# Fitting an antibody to a glutaredoxin surface

How does an antibody cover a surface that is greasy in the middle and charged at the edges? Our target, a glutaredoxin from a Planctomycetota bacterium, displays a proline and several aromatic rings, flanked by arginines on one side and mixed charges on the other. A binder has to shield the rings from water while giving partners to any charges it buries.

Here is the target: MRRMSKQQKTPVRMYSIPYCPFCVGAKQMLDELQIQYEDIDISGEPDRRAFTAQILPGHYSAPLILIGDEPIGGYDELRALHGGGELLPRIFEDA

And here is the starting antibody Fv: VH: EVQLVESGGGLVQPGGSLRLSCAASGYTFTSYVMNWVRQAPGKGLEWVGWILTGDGITTYAADFKRRFTFSLDTSKSTAYLQMNSLRAEDTAVYYCAKMSHNSSDDPEEEHVWGQGTLVTVSS VL: DIQMTQSPSSLSASVGDRVTITCSASQDVSQDLNWYQQKPGKAPKVLIYFADYLQSGVPSRFSGSGSGTDFTLTISSLQPEDFATYYCQQDWSDPETFGQGTKVEIK

Predicted structure:
Amino acid sequence: MRRMSKQQKTPVRMYSIPYCPFCVGAKQMLDELQIQYEDIDISGEPDRRAFTAQILPGHYSAPLILIGDEPIGGYDELRALHGGGELLPRIFEDA
Amino acid sequence: EVQLVESGGGLVQPGGSLRLSCAASGYTFTSYVMNWVRQAPGKGLEWVGWILTGDGITTYAADFKRRFTFSLDTSKSTAYLQMNSLRAEDTAVYYCAKMSHNSSDDPEEEHVWGQGTLVTVSS
Amino acid sequence: DIQMTQSPSSLSASVGDRVTITCSASQDVSQDLNWYQQKPGKAPKVLIYFADYLQSGVPSRFSGSGSGTDFTLTISSLQPEDFATYYCQQDWSDPETFGQGTKVEIK
Repeated sequence: MRRMSKQQKTPVRMYSIPYCPFCVGAKQMLDELQIQYEDIDISGEPDRRAFTAQILPGHYSAPLILIGDEPIGGYDELRALHGGGELLPRIFEDA
Repeated sequence: EVQLVESGGGLVQPGGSLRLSCAASGYTFTSYVMNWVRQAPGKGLEWVGWILTGDGITTYAADFKRRFTFSLDTSKSTAYLQMNSLRAEDTAVYYCAKMSHNSSDDPEEEHVWGQGTLVTVSS
Repeated sequence: DIQMTQSPSSLSASVGDRVTITCSASQDVSQDLNWYQQKPGKAPKVLIYFADYLQSGVPSRFSGSGSGTDFTLTISSLQPEDFATYYCQQDWSDPETFGQGTKVEIK
């Protein structure tokens, strides 16, 4: 039995739209970092701006990313967390 | 003030190559999508593709996918369009455009076009 | 590919008229629809983005409406500087596509 040194402890969700360049970027980054996430397509929402703003006040665009129950924002916020060394510790257990 | 300045257009023979530049200023270059759009003389607007300036992810319209390549120099806040195997029908004014997918009133989220650079492909 | 069809292709109008230009998408584009004004020899200028958001510095006589497949640009009282060609564009799906344009001329 192989023991994994890093296991994902925190679920990640992304509200996304097909063909959105920032959604494409966020998905690629999460895949490269081997972060599992639930991709929730909001293409069918009648008021997309209101939908995201109910989850994160002031956020009117895709993607909208959550780490656990905490909405962090979009692709720029995801990149900032990673660049600051905060993203992986929030998602993976220490070895 | 957000500004985009295209350059590098000119006269080129069929089969030739040309590199266009798009120098950006007045906003966070790596946080947005850069689109390339062209307009043949007397014609409408045609999307060439986009590049995500933070990580270099690209998408091209099918007609350009094998002949055109986007690239970046983020230290100069500049996007490039490399055009190869040029044809007479590629004659157009080429624009770069910063486009936002956010519906906020933030000035950095405004859509901005450059003034364009003319490429003429002729024998 | 999503086809964008503008109507009319051209129109003649007088200063002060209310002008309506329509844009129909062959598929649902949600609210990801922009409107541009272009004068001869100039780059397009953004008027409306995300279907109904007015670009900063654009006069309030311009407005956009619609969602899904049917969109409208309205000029409530046409001014001399509004004689131009107008384009719609969807940025919902790759390839992004433009309408064929609507030329607004002085009567």

The structures and binding effects we will discuss are all computed, and none has been tested by experiment. Numbering runs sequentially along each chain. Antibody residues are labeled heavy or light, and unlabeled residues belong to the target. Each trial modifies the best design so far, which we call the template.

## Trial 1: heavy Gly54 to Gln, light Ser30 to Leu, light Trp92 to Arg

At the outset, heavy Gly54 grazes Arg79, light Ser30 hydrogen-bonds to Arg48, and light Trp92 rests against Ile17 and Ser43. With these substitutions, predicted affinity hardly moves, so we keep the template.

The glutamine reaches Phe22, Tyr75, Asp76 and Arg79, while both new light residues meet Ser43. Light-chain contacts with Arg49 disappear, so gains and losses may cancel.

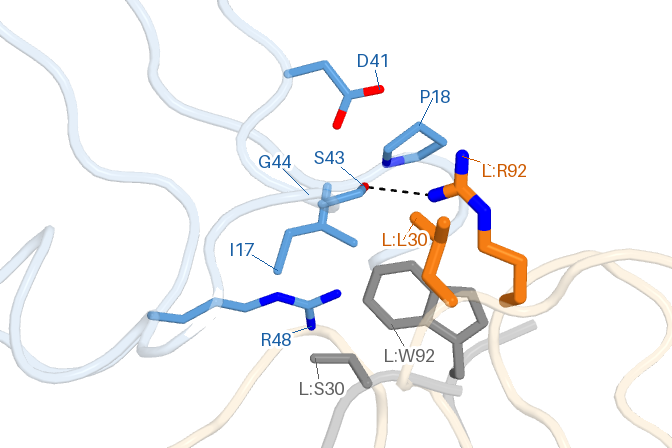
Light Trp92 to Arg and light Ser30 to Leu, with old side chains gray, new ones orange, and target residues including Ile17, Ser43 and Arg48 blue. Throughout, dashed lines are the polar contacts of just the one model drawn; a bond that most other predictions lack is treated as absent in the text.

## Trial 2: heavy Leu52 to Trp, heavy His101 to Met, light Ser93 to Leu

Heavy Leu52 and heavy His101 both cover Pro21 and Phe22, and the leucine also reaches Tyr75. Light Ser93 lies against Tyr19. This variant is far less likely to bind, by the model.

No reliable arrangement of the complex emerges. Tryptophan may crowd the central patch, but we have no contacts to confirm that.

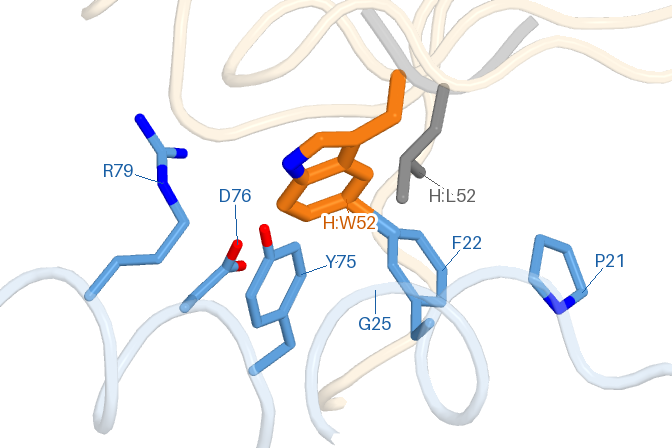
Heavy Leu52 to Trp, with Pro21, Phe22 and Tyr75.

## Trial 3: heavy Gly54 to Asp, heavy Ser103 to Asp, light Phe50 to Lys

Heavy Gly54 only brushes Arg79, as heavy Ser103 does Arg49 and Tyr60, whereas light Phe50 sits against Arg48 and Arg49. Predicted affinity falls.

Heavy Asp54 gains a salt bridge to Arg79, but heavy Asp103 stays loosely engaged and the lysine scarcely reaches Arg49. Trading a ring for a positive charge beside two arginines is a plausible cost.

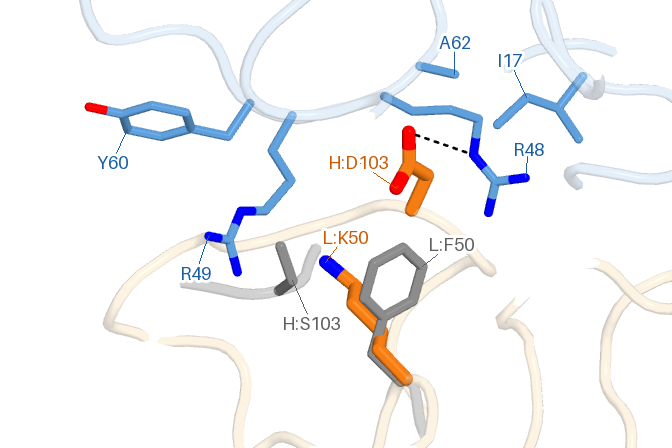
Heavy Ser103 to Asp and light Phe50 to Lys near Arg48, Arg49 and Tyr60, with the old binder overlaid on the new pose.

## Trial 4: heavy Leu52 to Ile, light Ser30 to Asn, light Ser93 to Ala

Heavy Leu52 spans Pro21, Phe22 and Tyr75, light Ser30 bonds to Arg48, and light Ser93 touches Tyr19. By the score, the variant is about level with the template.

Isoleucine keeps Pro21 and Phe22, alanine keeps Tyr19, and asparagine gives up the Arg48 bond. That bond therefore seems dispensable.

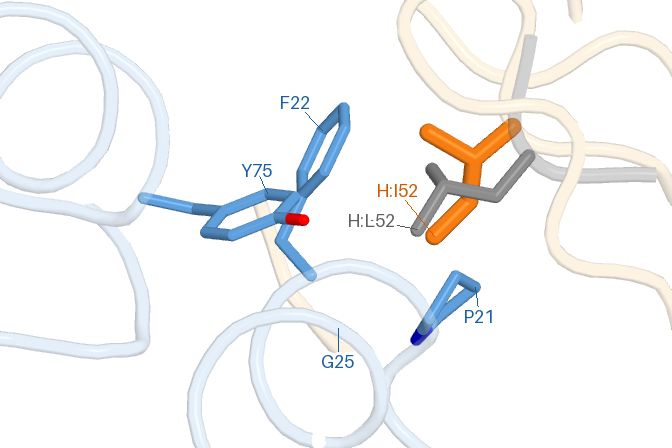
Heavy Leu52 to Ile beside Pro21, Phe22 and Tyr75.

## Trial 5: heavy Ser103 to Thr

Now we change just heavy Ser103, which skims Arg49 and Tyr60 from the third heavy loop. Predicted affinity is essentially unchanged.

Threonine presses against Arg49 and hydrogen-bonds to it. An exposed bond may gain little because it replaces bonds to water.

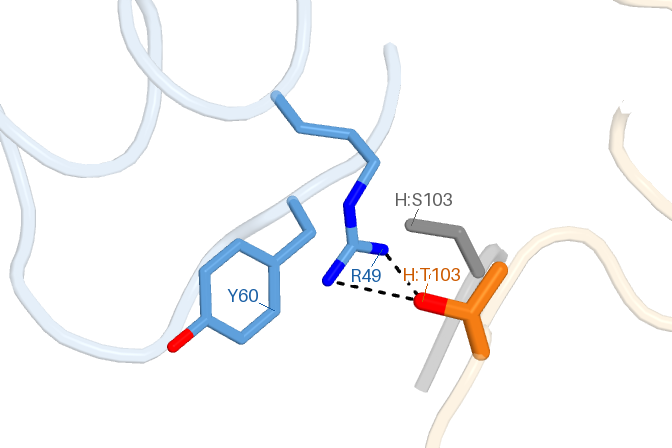
Heavy Ser103 to Thr beside Arg49 and Tyr60.

## Trial 6: heavy Leu52 to Phe, heavy Gly54 to Asp, light Asp32 to Tyr

Heavy Leu52 occupies the central patch, heavy Gly54 grazes Arg79, and light Asp32 forms a salt bridge with Arg48. Here predicted affinity falls sharply.

The model cannot place the antibody with confidence. Central crowding and removal of the bridging charge are both suspects, and we cannot separate the substitutions.

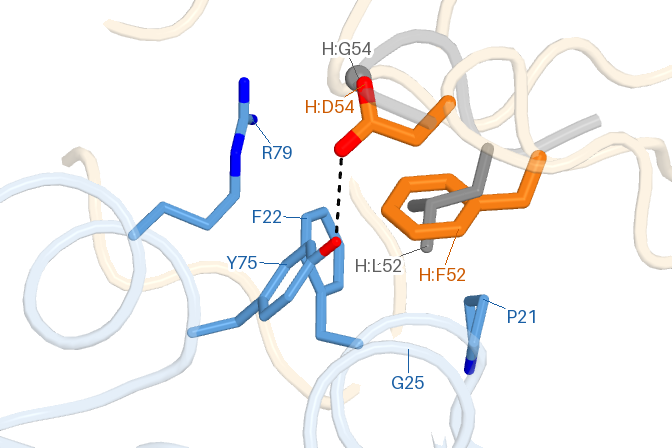
Heavy Leu52 to Phe and heavy Gly54 to Asp, with Phe22, Tyr75 and Arg79.

## Trial 7: heavy Leu52 to Phe, light Trp92 to Phe

Heavy Leu52 touches Pro21, Phe22 and Tyr75, while light Trp92 covers Ile17 and Ser43. The design with two phenylalanines is inferior by the score.

Heavy Phe52 keeps the same partners, but its neighbors lose contacts with Tyr75 and Gln28, perhaps displaced by the ring. Light Phe92 merely brushes Tyr19. New bonds from the third heavy loop apparently fail to compensate.

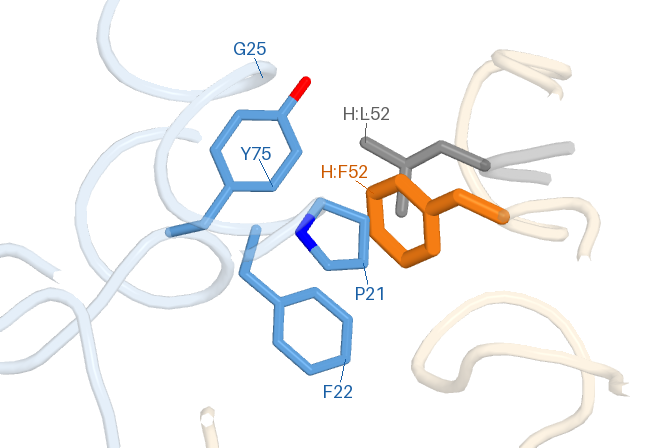
Heavy Leu52 to Phe among Pro21, Phe22 and Tyr75.

## Trial 8: heavy Leu52 to Ile, heavy Gly54 to Trp, light Trp92 to His

We again replace heavy Leu52 on the central patch and light Trp92 on Ile17 and Ser43, along with heavy Gly54 near Arg79. Binding becomes less likely, by the model.

The new tryptophan lies against Arg79, but isoleucine holds only Pro21 and histidine makes only glancing contacts. Thinner hydrophobic packing may be responsible.

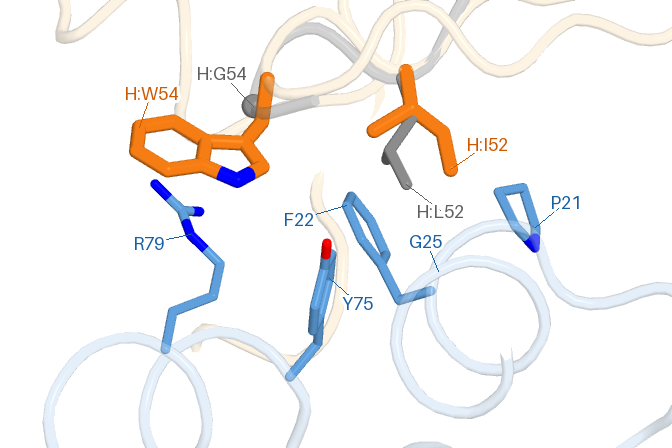
Heavy Leu52 to Ile and heavy Gly54 to Trp near Pro21, Phe22 and Arg79.

## Trial 9: heavy Ile57 to Tyr, heavy Ser103 to Asp

Heavy Ile57 leans on Gln28, and heavy Ser103 hovers by Arg49 and Tyr60. Predicted affinity holds about steady, leaving the starting design as our template.

Tyrosine adds Val24, and aspartate hydrogen-bonds to Ser61. The contacts do not explain why these additions bring no benefit.

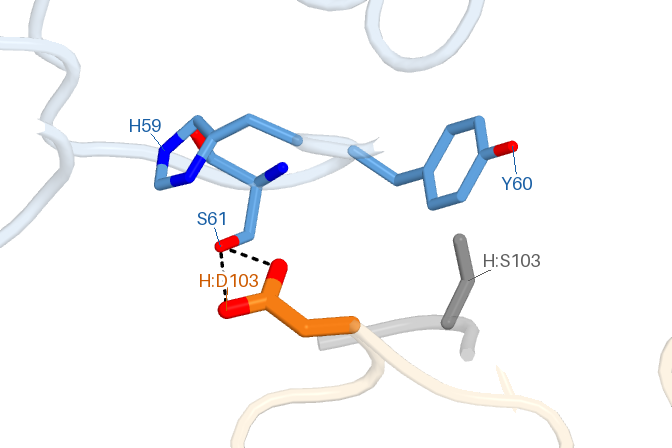
Heavy Ser103 to Asp near Tyr60 and Ser61, with the old binder overlaid on the new pose.

## Trial 10: heavy Ser103 to Gly

What if heavy Ser103, so loosely engaged with Arg49 and Tyr60, loses its side chain? Predicted affinity rises, and this variant becomes the template.

The glycine makes a backbone-to-backbone hydrogen bond with Ala62, and heavy Asp105 gains a backbone bond to Arg49, although other contacts with Arg49 and Arg79 lapse. Glycine's small size and flexibility probably let the loop settle closer.

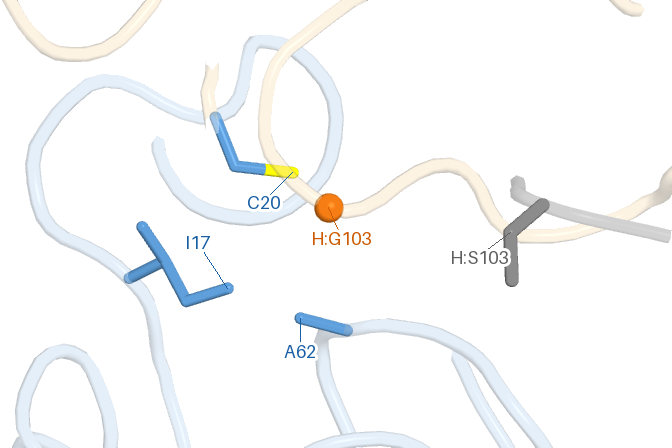
Heavy Ser103 to Gly near Ile17, Cys20 and Ala62, with the old binder overlaid on the new pose.

## Trial 11: light Tyr53 to Glu

Light Tyr53 lies along Arg49 and hydrogen-bonds to it. The glutamate version is about as likely to bind, by the model, and the template stands.

A salt bridge to Arg49 replaces the ring's contacts, in what looks like an even exchange.

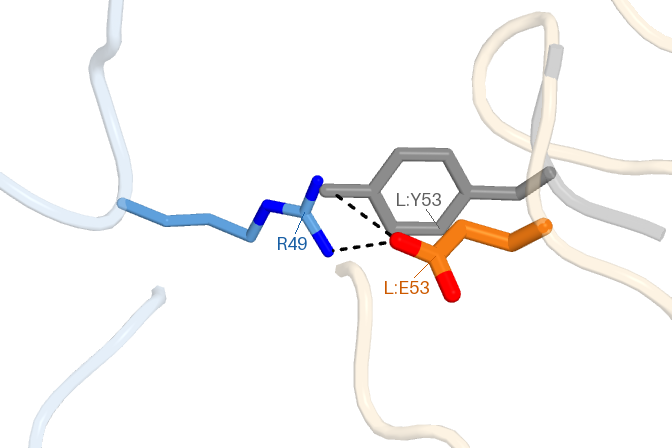
Light Tyr53 to Glu beside Arg49.

## Trial 12: heavy Asp55 to Thr, light Ser30 to Asp, light Phe50 to Asn

In this template, heavy Asp55 bonds to Tyr75, light Ser30 skims Ser43 and Arg48, and light Phe50 rests on Arg48. The score rates the variant inferior.

The antibody shifts. Aspartate bridges to Arg48 and asparagine makes a backbone bond to Arg49, while threonine loses the Tyr75 bond. As in trial 3, losing the ring at light 50 may outweigh a new salt bridge.

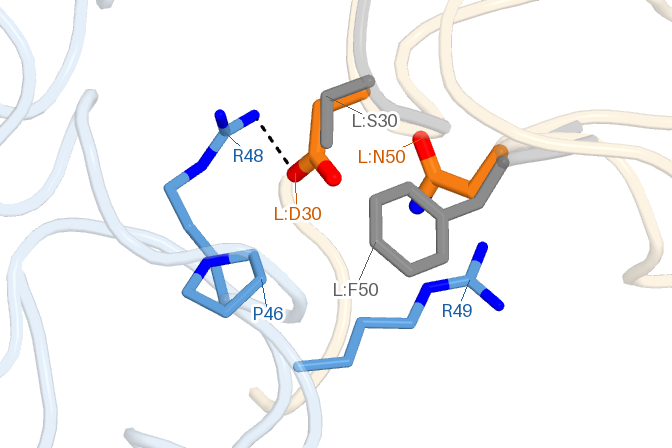
Light Ser30 to Asp and light Phe50 to Asn near Arg48 and Arg49, with the old binder overlaid on the new pose.

## Trial 13: heavy Gly54 to Arg, heavy Gly103 to Val, light Ser30 to Asp

Heavy Gly54 and heavy Gly103 make backbone bonds to Arg79 and Ala62 respectively, while light Ser30 brushes Ser43 and Arg48. Predicted affinity falls a long way.

We get no trustworthy structure. Valine might obstruct the loop's approach, although similarly shaped threonine is tolerated in trial 5, and arginine might repel Arg79.

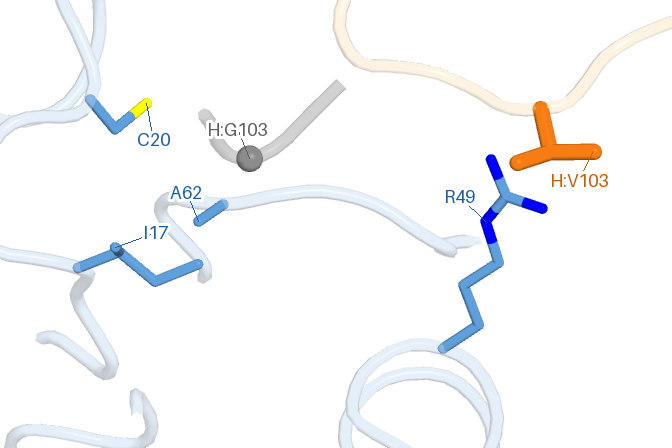
Heavy Gly103 to Val near Cys20, Arg49 and Ala62, with the variant overlaid on the earlier design's pose.

## Trial 14: heavy Asp55 to Ser, light Trp92 to Leu

Heavy Asp55 hydrogen-bonds to Tyr75, and light Trp92 now rests on Ser43. The variant is more likely to bind, by the model, so both substitutions enter the template.

Curiously, both new side chains only graze the target, and the bond from heavy Gly103 to Ala62 disappears. Heavy Leu52 regains Tyr75 and light Phe50 regains Arg49. Smaller residues may let their neighbors settle, but the contacts give no clear explanation.

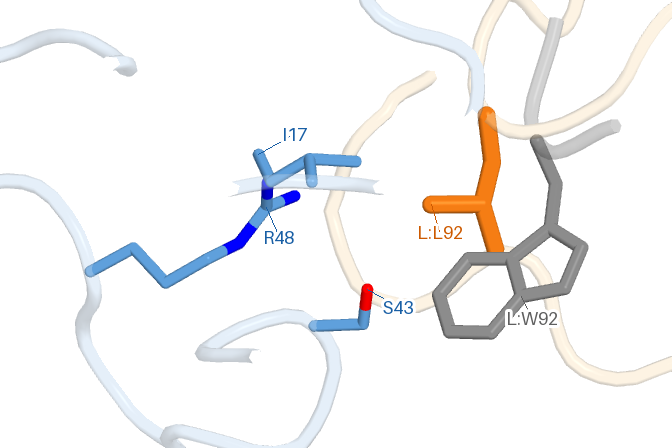
Light Trp92 to Leu near Ile17, Ser43 and Arg48.

## Trial 15: heavy Glu108 to Arg, heavy Glu109 to Tyr, light Ser30 to Tyr

Neither heavy-chain glutamate has a stable target partner, and light Ser30 only skims Ser43, Glu45 and Arg48. This design is superior by the score, and we carry all three substitutions forward.

Heavy Arg108 forms salt bridges with Asp76 and Glu77. Heavy Tyr109 covers Phe22 and bonds to Asp76, while light Tyr30 lies over Ser43 and Gly44. Replacing acids near an acidic patch probably helps, although no substitution is tested alone.

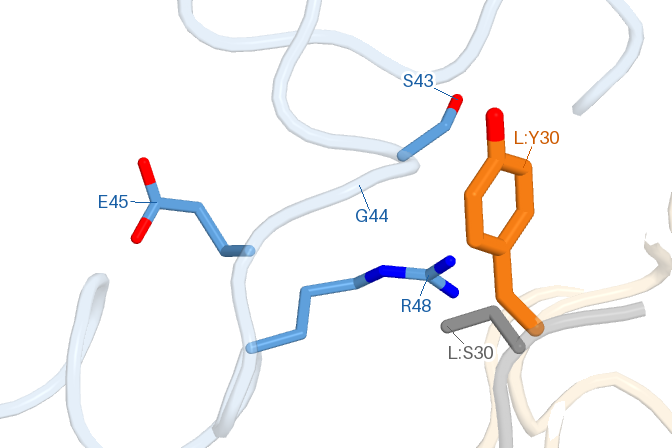
Light Ser30 to Tyr beside Ser43, Gly44 and Arg48.

## Trial 16: heavy Tyr32 to Met, heavy Gly54 to Pro, light Ala51 to Thr

Heavy Tyr32 brushes Phe22, heavy Gly54 grazes Tyr75 and Arg79, and light Ala51 has no lasting target contact. Predicted affinity rises, and the template takes all three.

Proline nestles against Arg79, which also gains a backbone bond from heavy Phe29. Neither methionine nor threonine steadily engages the target. Proline may stiffen its loop usefully, but indirect effects of the other two remain possible.

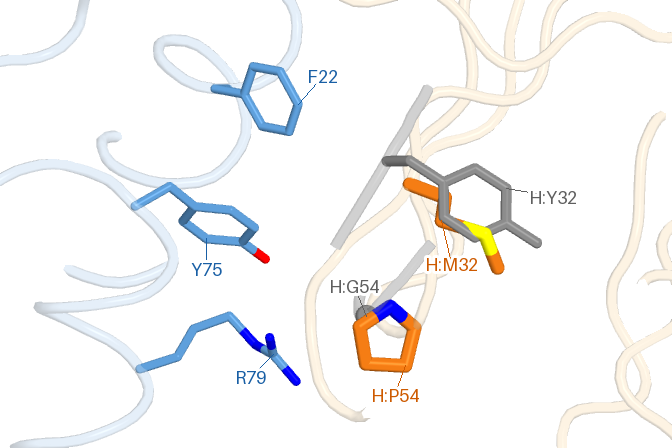
Heavy Gly54 to Pro and heavy Tyr32 to Met near Phe22, Tyr75 and Arg79.

## The substitutions together

That last template is our best design, far superior to the start by the score, with a confidently modeled interface. It carries the substitutions from trials 10, 14, 15 and 16.

Here is its sequence: VH: EVQLVESGGGLVQPGGSLRLSCAASGYTFTSMVMNWVRQAPGKGLEWVGWILTPSGITTYAADFKRRFTFSLDTSKSTAYLQMNSLRAEDTAVYYCAKMSHNGSDDPRYEHVWGQGTLVTVSS VL: DIQMTQSPSSLSASVGDRVTITCSASQDVYQDLNWYQQKPGKAPKVLIYFTDYLQSGVPSRFSGSGSGTDFTLTISSLQPEDFATYYCQQDLSDPETFGQGTKVEIK

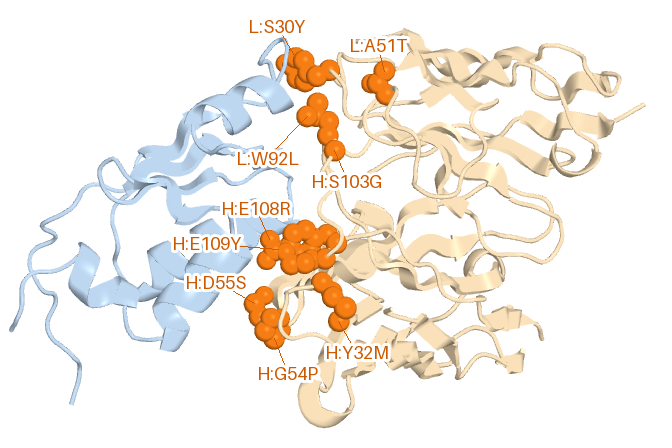
The whole final complex, with the target pale blue, the binder pale orange, and side chains that differ from the start as orange spheres.

So what does this target want? Over Pro21, Phe22 and Tyr75, the predictions favor a hydrophobic cover from heavy Val33, heavy Trp50 and a medium-sized aliphatic residue at heavy 52. Toward Asp76 and Glu77, they favor arginine and tyrosine at heavy 108 and 109. Toward Arg48 and Arg49, they favor acids and rings together: light Asp32, heavy Asp105, light Phe50, and tyrosine or glutamate at light 53.

Glycine at heavy 103 is the only predicted gain isolated to one substitution. Heavy Pro54, heavy Ser55, light Tyr30 and light Leu92 are favored within combinations.

The predictions disfavor designs that put an aromatic ring at heavy 52, remove light Phe50 or light Asp32, or place aspartate, arginine or tryptophan at heavy 54, though each warning comes from combined substitutions. They also give us little reason to sacrifice existing packing for one more polar bond.